# A nanobody interface on a Sphaerotilaceae isomerase

The surface covered by the nanobody comprises a helix near the target's N-terminus, a short helical stretch beside it and an exposed strand. The target is an isomerase from Sphaerotilaceae, possibly a single domain of it.

Target: MHTSAHDPGQAQHVARLIHFFETLNPGQLQGLAQVYTADCRFKDPFHEVQGLERIAQVYRRMYEVLLEPRFKLAQVVCEGRNCFMTWDFLFRFKRDPATPQTVHGASHLQFDDEGRICMHRDYWDTAEELYEKLPLVGGLMRWLKKRVMT

Starting nanobody: QVQLQESGGGLVQAGESLRLSCAASGGTSSIYLMGWFRQAPGKEREFVASILTRVIYTYAMDFVKGRFTISRDNSKNTLYLQMNSLKPEDTAVYYCAADSPSYYYNPRETYDYWGQGTQVTVSS

Backbone model:
Amino acid sequence: MHTSAHDPGQAQHVARLIHFFETLNPGQLQGLAQVYTADCRFKDPFHEVQGLERIAQVYRRMYEVLLEPRFKLAQVVCEGRNCFMTWDFLFRFKRDPATPQTVHGASHLQFDDEGRICMHRDYWDTAEELYEKLPLVGGLMRWLKKRVMT
Amino acid sequence: QVQLQESGGGLVQAGESLRLSCAASGGTSSIYLMGWFRQAPGKEREFVASILTRVIYTYAMDFVKGRFTISRDNSKNTLYLQMNSLKPEDTAVYYCAADSPSYYYNPRETYDYWGQGTQVTVSS
């Protein structure tokens, strides 16, 4: 029951999580209970859900709509039961499979007493990282940003 | 099979500095965590500091805070421990250790691979 910034076991927990997220695949989704609490709250720009099955659906949908989606973690800062990670999310659109895409983002993770994630929130700029990359939506986003900045 | 080889130990006077090295070889792409431990005569082995290999993250125990710095050269698969302002109580055998992650939660703090150790002796 050790999940503090001064706990030597915290680094092993973080290493396990990095491995889990960087090697995540559809076959590993039944193993989410090893990483998340049963009632974990999960939020990203498109979803706000609670519970393992709903979190699994978020990940499953990712694999259904994108080609070769994967995470590459970069920096981790932890204090107490909180951990902040930055990452690159790499994928390709099915409509344009020859063009690699990168979304830059961050996650706030909060751990329970046993080192499992009880809260997970992703942050990334959907306008810059996604909407501006779409042909029609990109034009609209650039137009809106121009109005806001002036 | 991951193999770890420590070097850089020796005899120094209190207040001096020493840099330990640990060369890692064999299957090192599976290593996500490395660290230093030490064991003084008659005492249990204790954790000193750790570093993650795939992200920017380090951690060190309070008793060495500000004096010891852990670092790694990814291009050479080499782990370092810079020990400054050494005290006689830092006298110990220092061990390099490395750990491969598992998908399953494991609350134990035991690392998978260990080096042979290098002696550090700090005289008054």

All structures are modelled, and every statement about binding is a prediction drawn from them, not a measurement. Numbering is sequential along each chain and follows no antibody scheme. Residues belong to the binder unless marked as the target's. Each mutant is compared with the baseline, the best design so far.

## The periphery of the interface

The first mutant combines Y to K at position 32, Y to S at 59 and Y to T at 111. Y32 lies against target I18 and H19, Y59 against target A5, and Y111 against target Q12. The change seems to hurt predicted binding. No reliable pose emerges, so the loss of aromatic surface is only a possible cause.

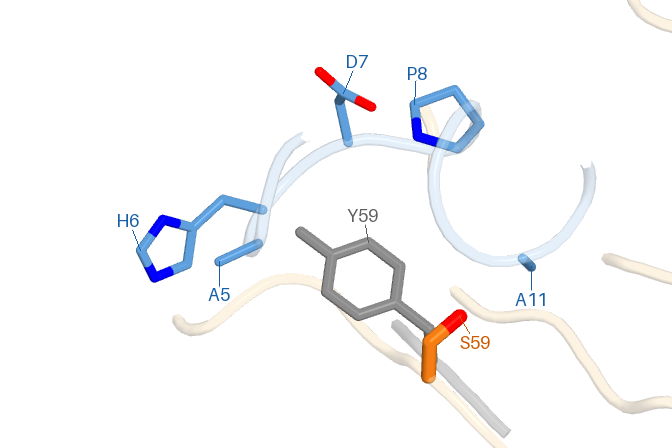
Y to S at 59 near target A5 and P8, with the old side chain gray, the new one orange and target residues blue. These views use one predicted model apiece and draw its polar contacts as dashes; the text follows the consensus of the predictions, so the two can differ.

The next introduces R to H at position 54, S to A at 102 and Y to R at 104. R54 forms a salt bridge with target E22, S102 grazes target R16, and Y104 rests on target Q34. In the prediction, this variant looks like a far worse binder. Its placement is uncertain, though a mostly neutral histidine would be unlikely to preserve the salt bridge.

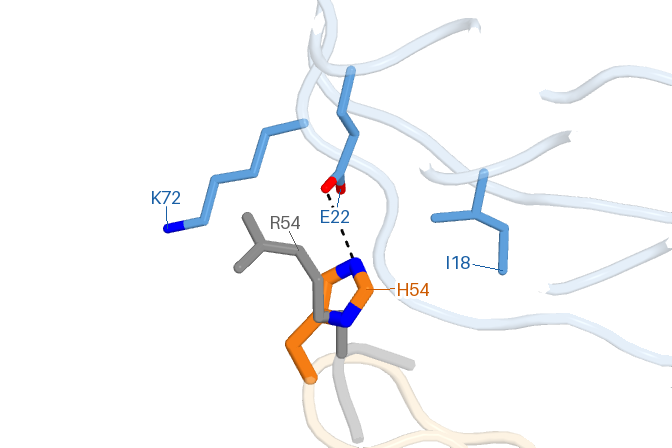
R to H at 54 with target I18, E22 and K72.

E to S at position 109 alters a CDR3 residue that only brushes target Q12. Predicted affinity rises, and S109 enters the baseline. Serine is equally peripheral, and although L52 now reaches target A11, the contacts offer no clear explanation.

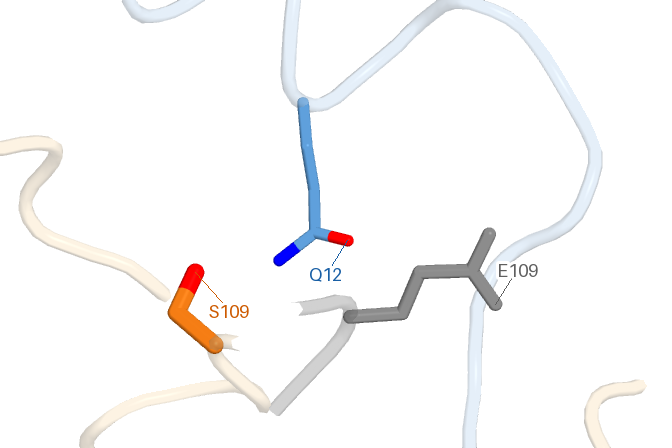
E to S at 109 beside target Q12.

Y to K at position 59, Y to L at 103 and Y to G at 104 follow. In this baseline Y59 meets target P8 and G9, Y103 target H19 and F20, and Y104 target Q34. Modelled binding improves, and all three are retained. K59 keeps only target G9, while L103 and G104 make no lasting contact, leaving the gain unexplained.

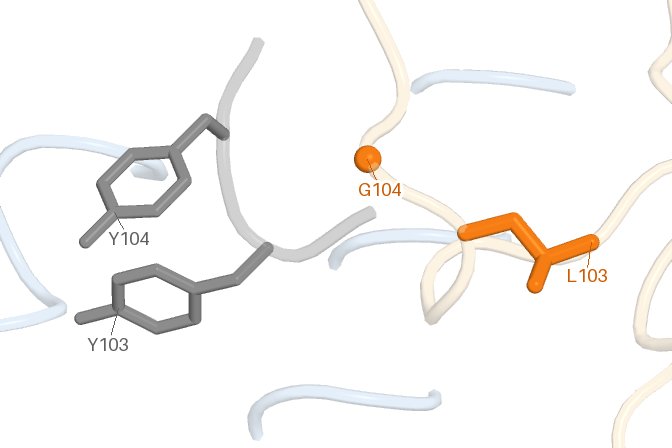
Y to L at 103 and Y to G at 104, with no target residue close enough to draw.

## The helix face and the strand edge

The next mutant carries L to F at position 52, D to F at 99 and Y to W at 105. L52 touches target V14 and A15, D99 hydrogen-bonds to target Q12, and Y105 skims target R16. The change seems to help predicted binding, and all three are carried forward.

The pose shifts. F52 adds target A11 and I18, F99 covers target Q12, A15 and R16, and W105 spans target H13, R16, L17, Q34 and V35, bonding to the Q34 backbone. Larger rings plausibly bury more helical surface, although no single replacement can be credited.

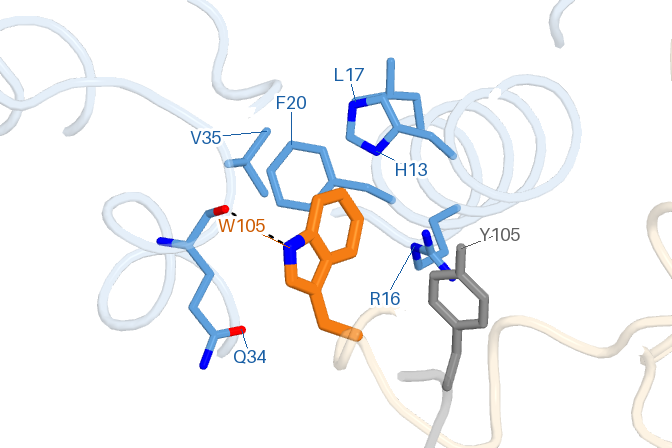
Y to W at 105 among target H13, R16, L17, Q34 and V35.

R to L at position 54, Y to W at 57 and Y to F at 111 come next. R54 pairs with target E22, and Y111 touches target Q12. Y57 lies along target V76 and V77 and bonds to the backbone of target C78. The modelled variant looks like a much poorer binder. F111 adds target P8, but the salt bridge disappears, W57 retains only target V76, and T58 loses its backbone bond to that residue. Weaker polar anchoring is a likely cause.

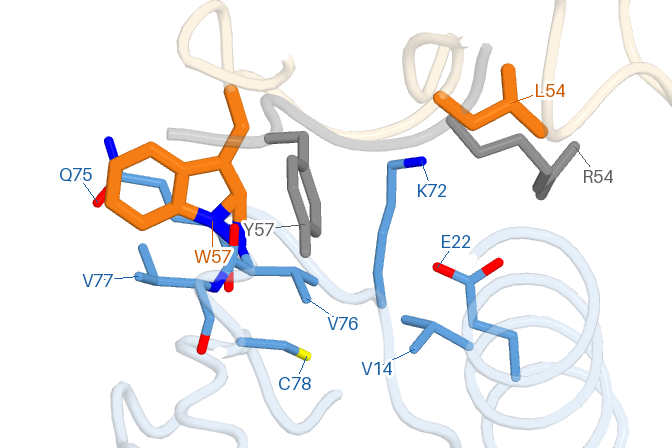
Y to W at 57 and R to L at 54 near target E22, V76 and C78.

## Position 105 and the other aromatic contacts

W to Y at position 105 exchanges the ring that stretches from target H13, R16 and L17 to Q34 and V35. Predicted affinity holds, and the baseline keeps tryptophan. Tyrosine touches only target R16, suggesting that the broad tryptophan contact is dispensable.

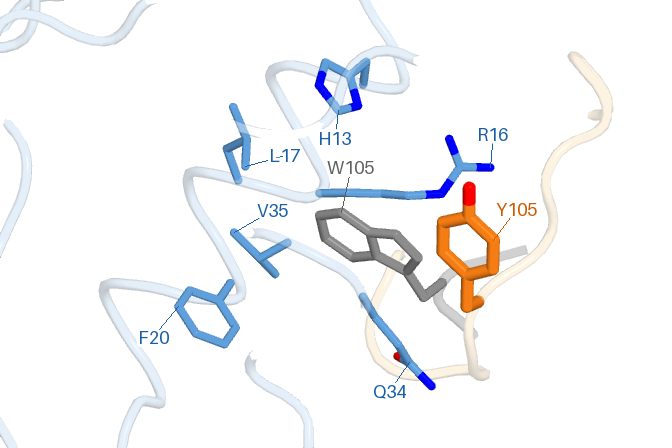
W to Y at 105 near target R16 and Q34.

W to F at position 105 acts on the same site, including the bond to the backbone of target Q34. Computed binding stays about level, and tryptophan again remains. Phenylalanine covers the same residues without that bond, which therefore appears to contribute little.

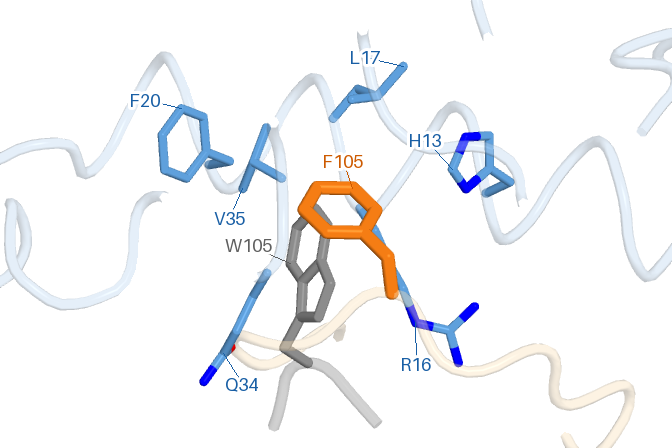
W to F at 105 among target H13, R16, L17, Q34 and V35.

That replacement, W to F at 105, is now joined by F to L at position 52 and K to Y at 59. F52 covers target A11, V14, A15 and I18, while K59 touches target V77 and forms a salt bridge with target E79. The combination seems to hurt predicted binding. The pose moves: L52 keeps only target V14 and A15, Y59 turns to target P8 and G9, and F105 meets target Q34 and R116. Since F105 alone is tolerated, the smaller side chain at 52 or the lost charge at 59 is probably responsible.

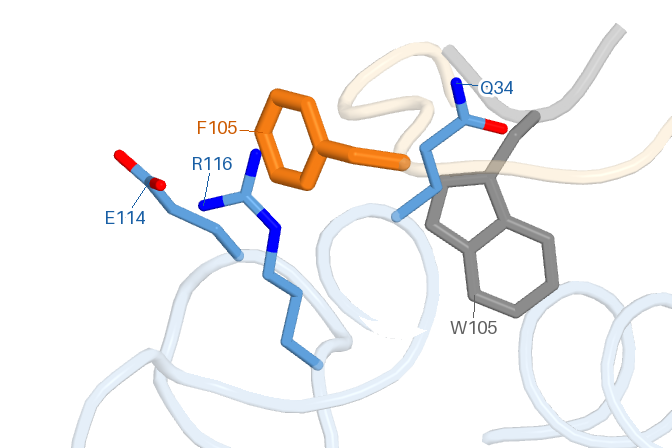
W to F at 105 with target Q34, E114 and R116.

W to F at 105 is next combined with L to N at position 33 and F to L at 99. L33 contacts target A11 and Q12, and F99 lies over target Q12, A15 and R16. This variant looks like a far weaker binder in the model. N33 and F105 scarcely reach the target, and L99 moves to target A11 and Q12. Reduced nonpolar cover of the helix by positions 33 and 99 may explain the decline.

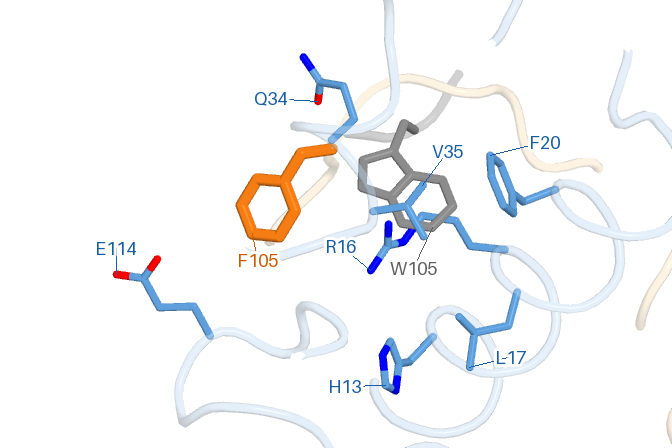
W to F at 105 near target R16, Q34 and E114.

## CDR3 along the helices

F to N at position 99, N to E at 106 and S to Y at 109 alter the ring over target A15 and residues that graze target R16 and Q12, respectively. Predicted affinity falls sharply. No dependable pose is found, so the removal of the ring is only a suspect.

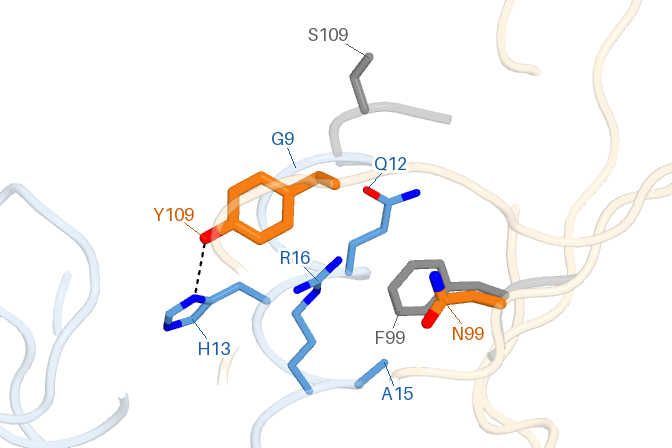
S to Y at 109 and F to N at 99 near target Q12, A15 and R16.

S to D at position 109 places a charge at the margin, beside target Q12. Modelled binding holds, and serine stays. Aspartate is just as lightly engaged, so charge alone is unlikely to explain the earlier advantage of serine over glutamate.

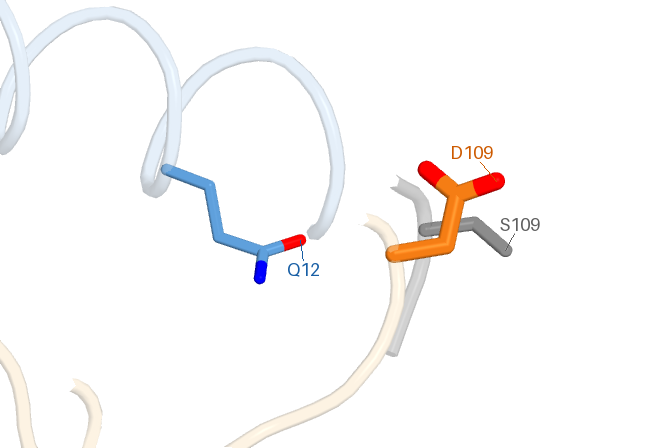
S to D at 109 beside target Q12.

P to L at position 101 removes a proline seated against target A15, R16 and H19. The change seems to hurt predicted binding severely. Leucine loses target A15, the pose shifts, and Y57 and T58 lose their hydrogen bonds to the target strand. Proline's compact, rigid ring probably holds CDR3 in a shape that lets both surfaces engage.

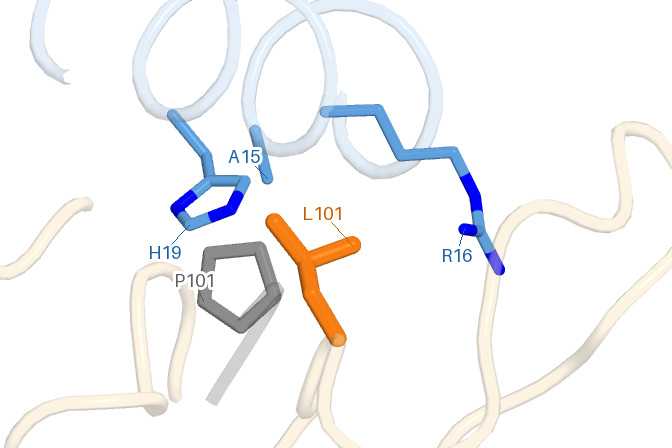
P to L at 101 with target A15, R16 and H19.

Y to F at position 32, F to Y at 99 and S to T at 102 are chemically conservative. Y32 contacts target I18 and H19, F99 target Q12, A15 and R16, and S102 target H19. The variant looks like a far worse binder by prediction. Both rings keep their partners, but T102 disengages, and in the shifted pose I56 and Y57 lose their hold on target V76. Small changes at the helix may thus unsettle the strand.

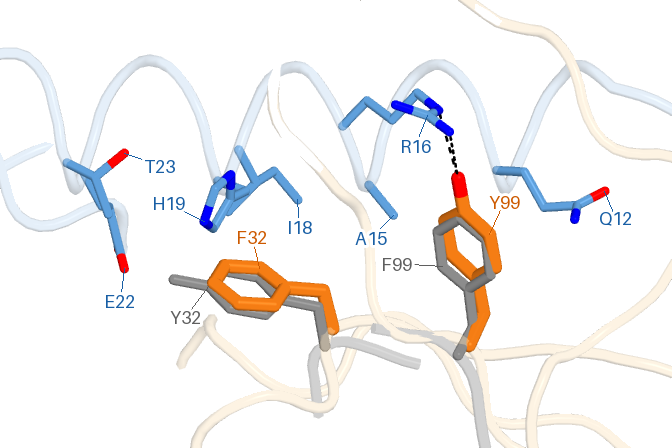
Y to F at 32 and F to Y at 99 along target Q12, A15, I18 and H19.

L to Y at position 103 and G to P at 104, both lacking stable contacts, accompany R to A at 108. R108 bonds to target Q12 through its backbone and sits near the like-charged target R16. Predicted affinity rises, and all three are adopted. Y103 meets target F20, Q28 and G31, bonding to the backbones of the latter two. P104 brushes target Q34, A108 stands clear, and S109 now bonds to target R16. New contacts, a stiffer loop and relieved repulsion could each contribute.

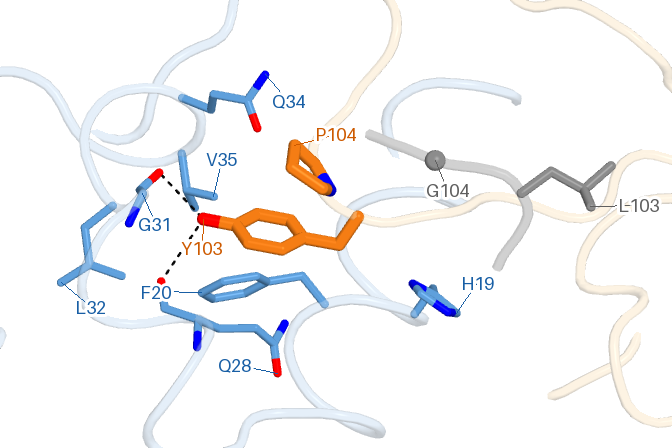
L to Y at 103 and G to P at 104 near target F20, Q28, G31 and Q34.

## What the target favors

This last mutant is the best overall, with a confidently modelled interface and far better predicted binding than the start.

Final nanobody: QVQLQESGGGLVQAGESLRLSCAASGGTSSIYLMGWFRQAPGKEREFVASIFTRVIYTKAMDFVKGRFTISRDNSKNTLYLQMNSLKPEDTAVYYCAAFSPSYPWNPASTYDYWGQGTQVTVSS

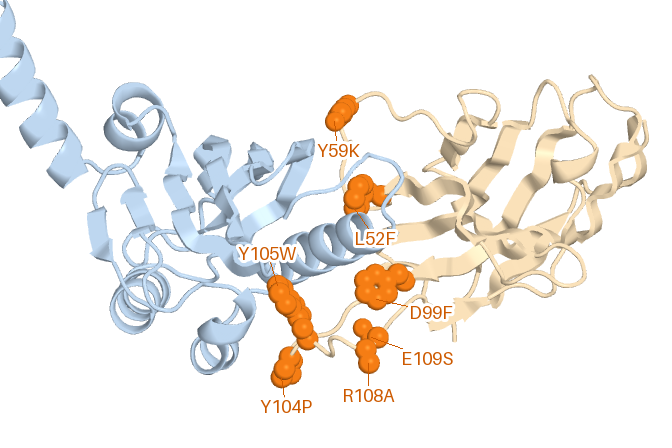
The final complex, with the target pale blue, the binder pale orange and side chains that differ from the start as orange spheres.

The predictions favor nonpolar cover of the target helix from A11 to H19, supplied by Y32, L33, F52, F99 and P101. At the strand, they favor V55 against the target, backbone pairing by I56 and T58, and the bond from Y57 to target C78. Positive side chains at 54 and 59 complement target E22 and E79. Position 105 accepts tryptophan, phenylalanine or tyrosine, position 109 suits serine or aspartate, and Y103 fits well in combination with P104 and A108.

The predictions argue against leucine at 101 and, less directly because the replacements were grouped, against smaller or more polar residues at 33, 52 and 99, loss of R54, and changes that pull CDR2 away from the strand.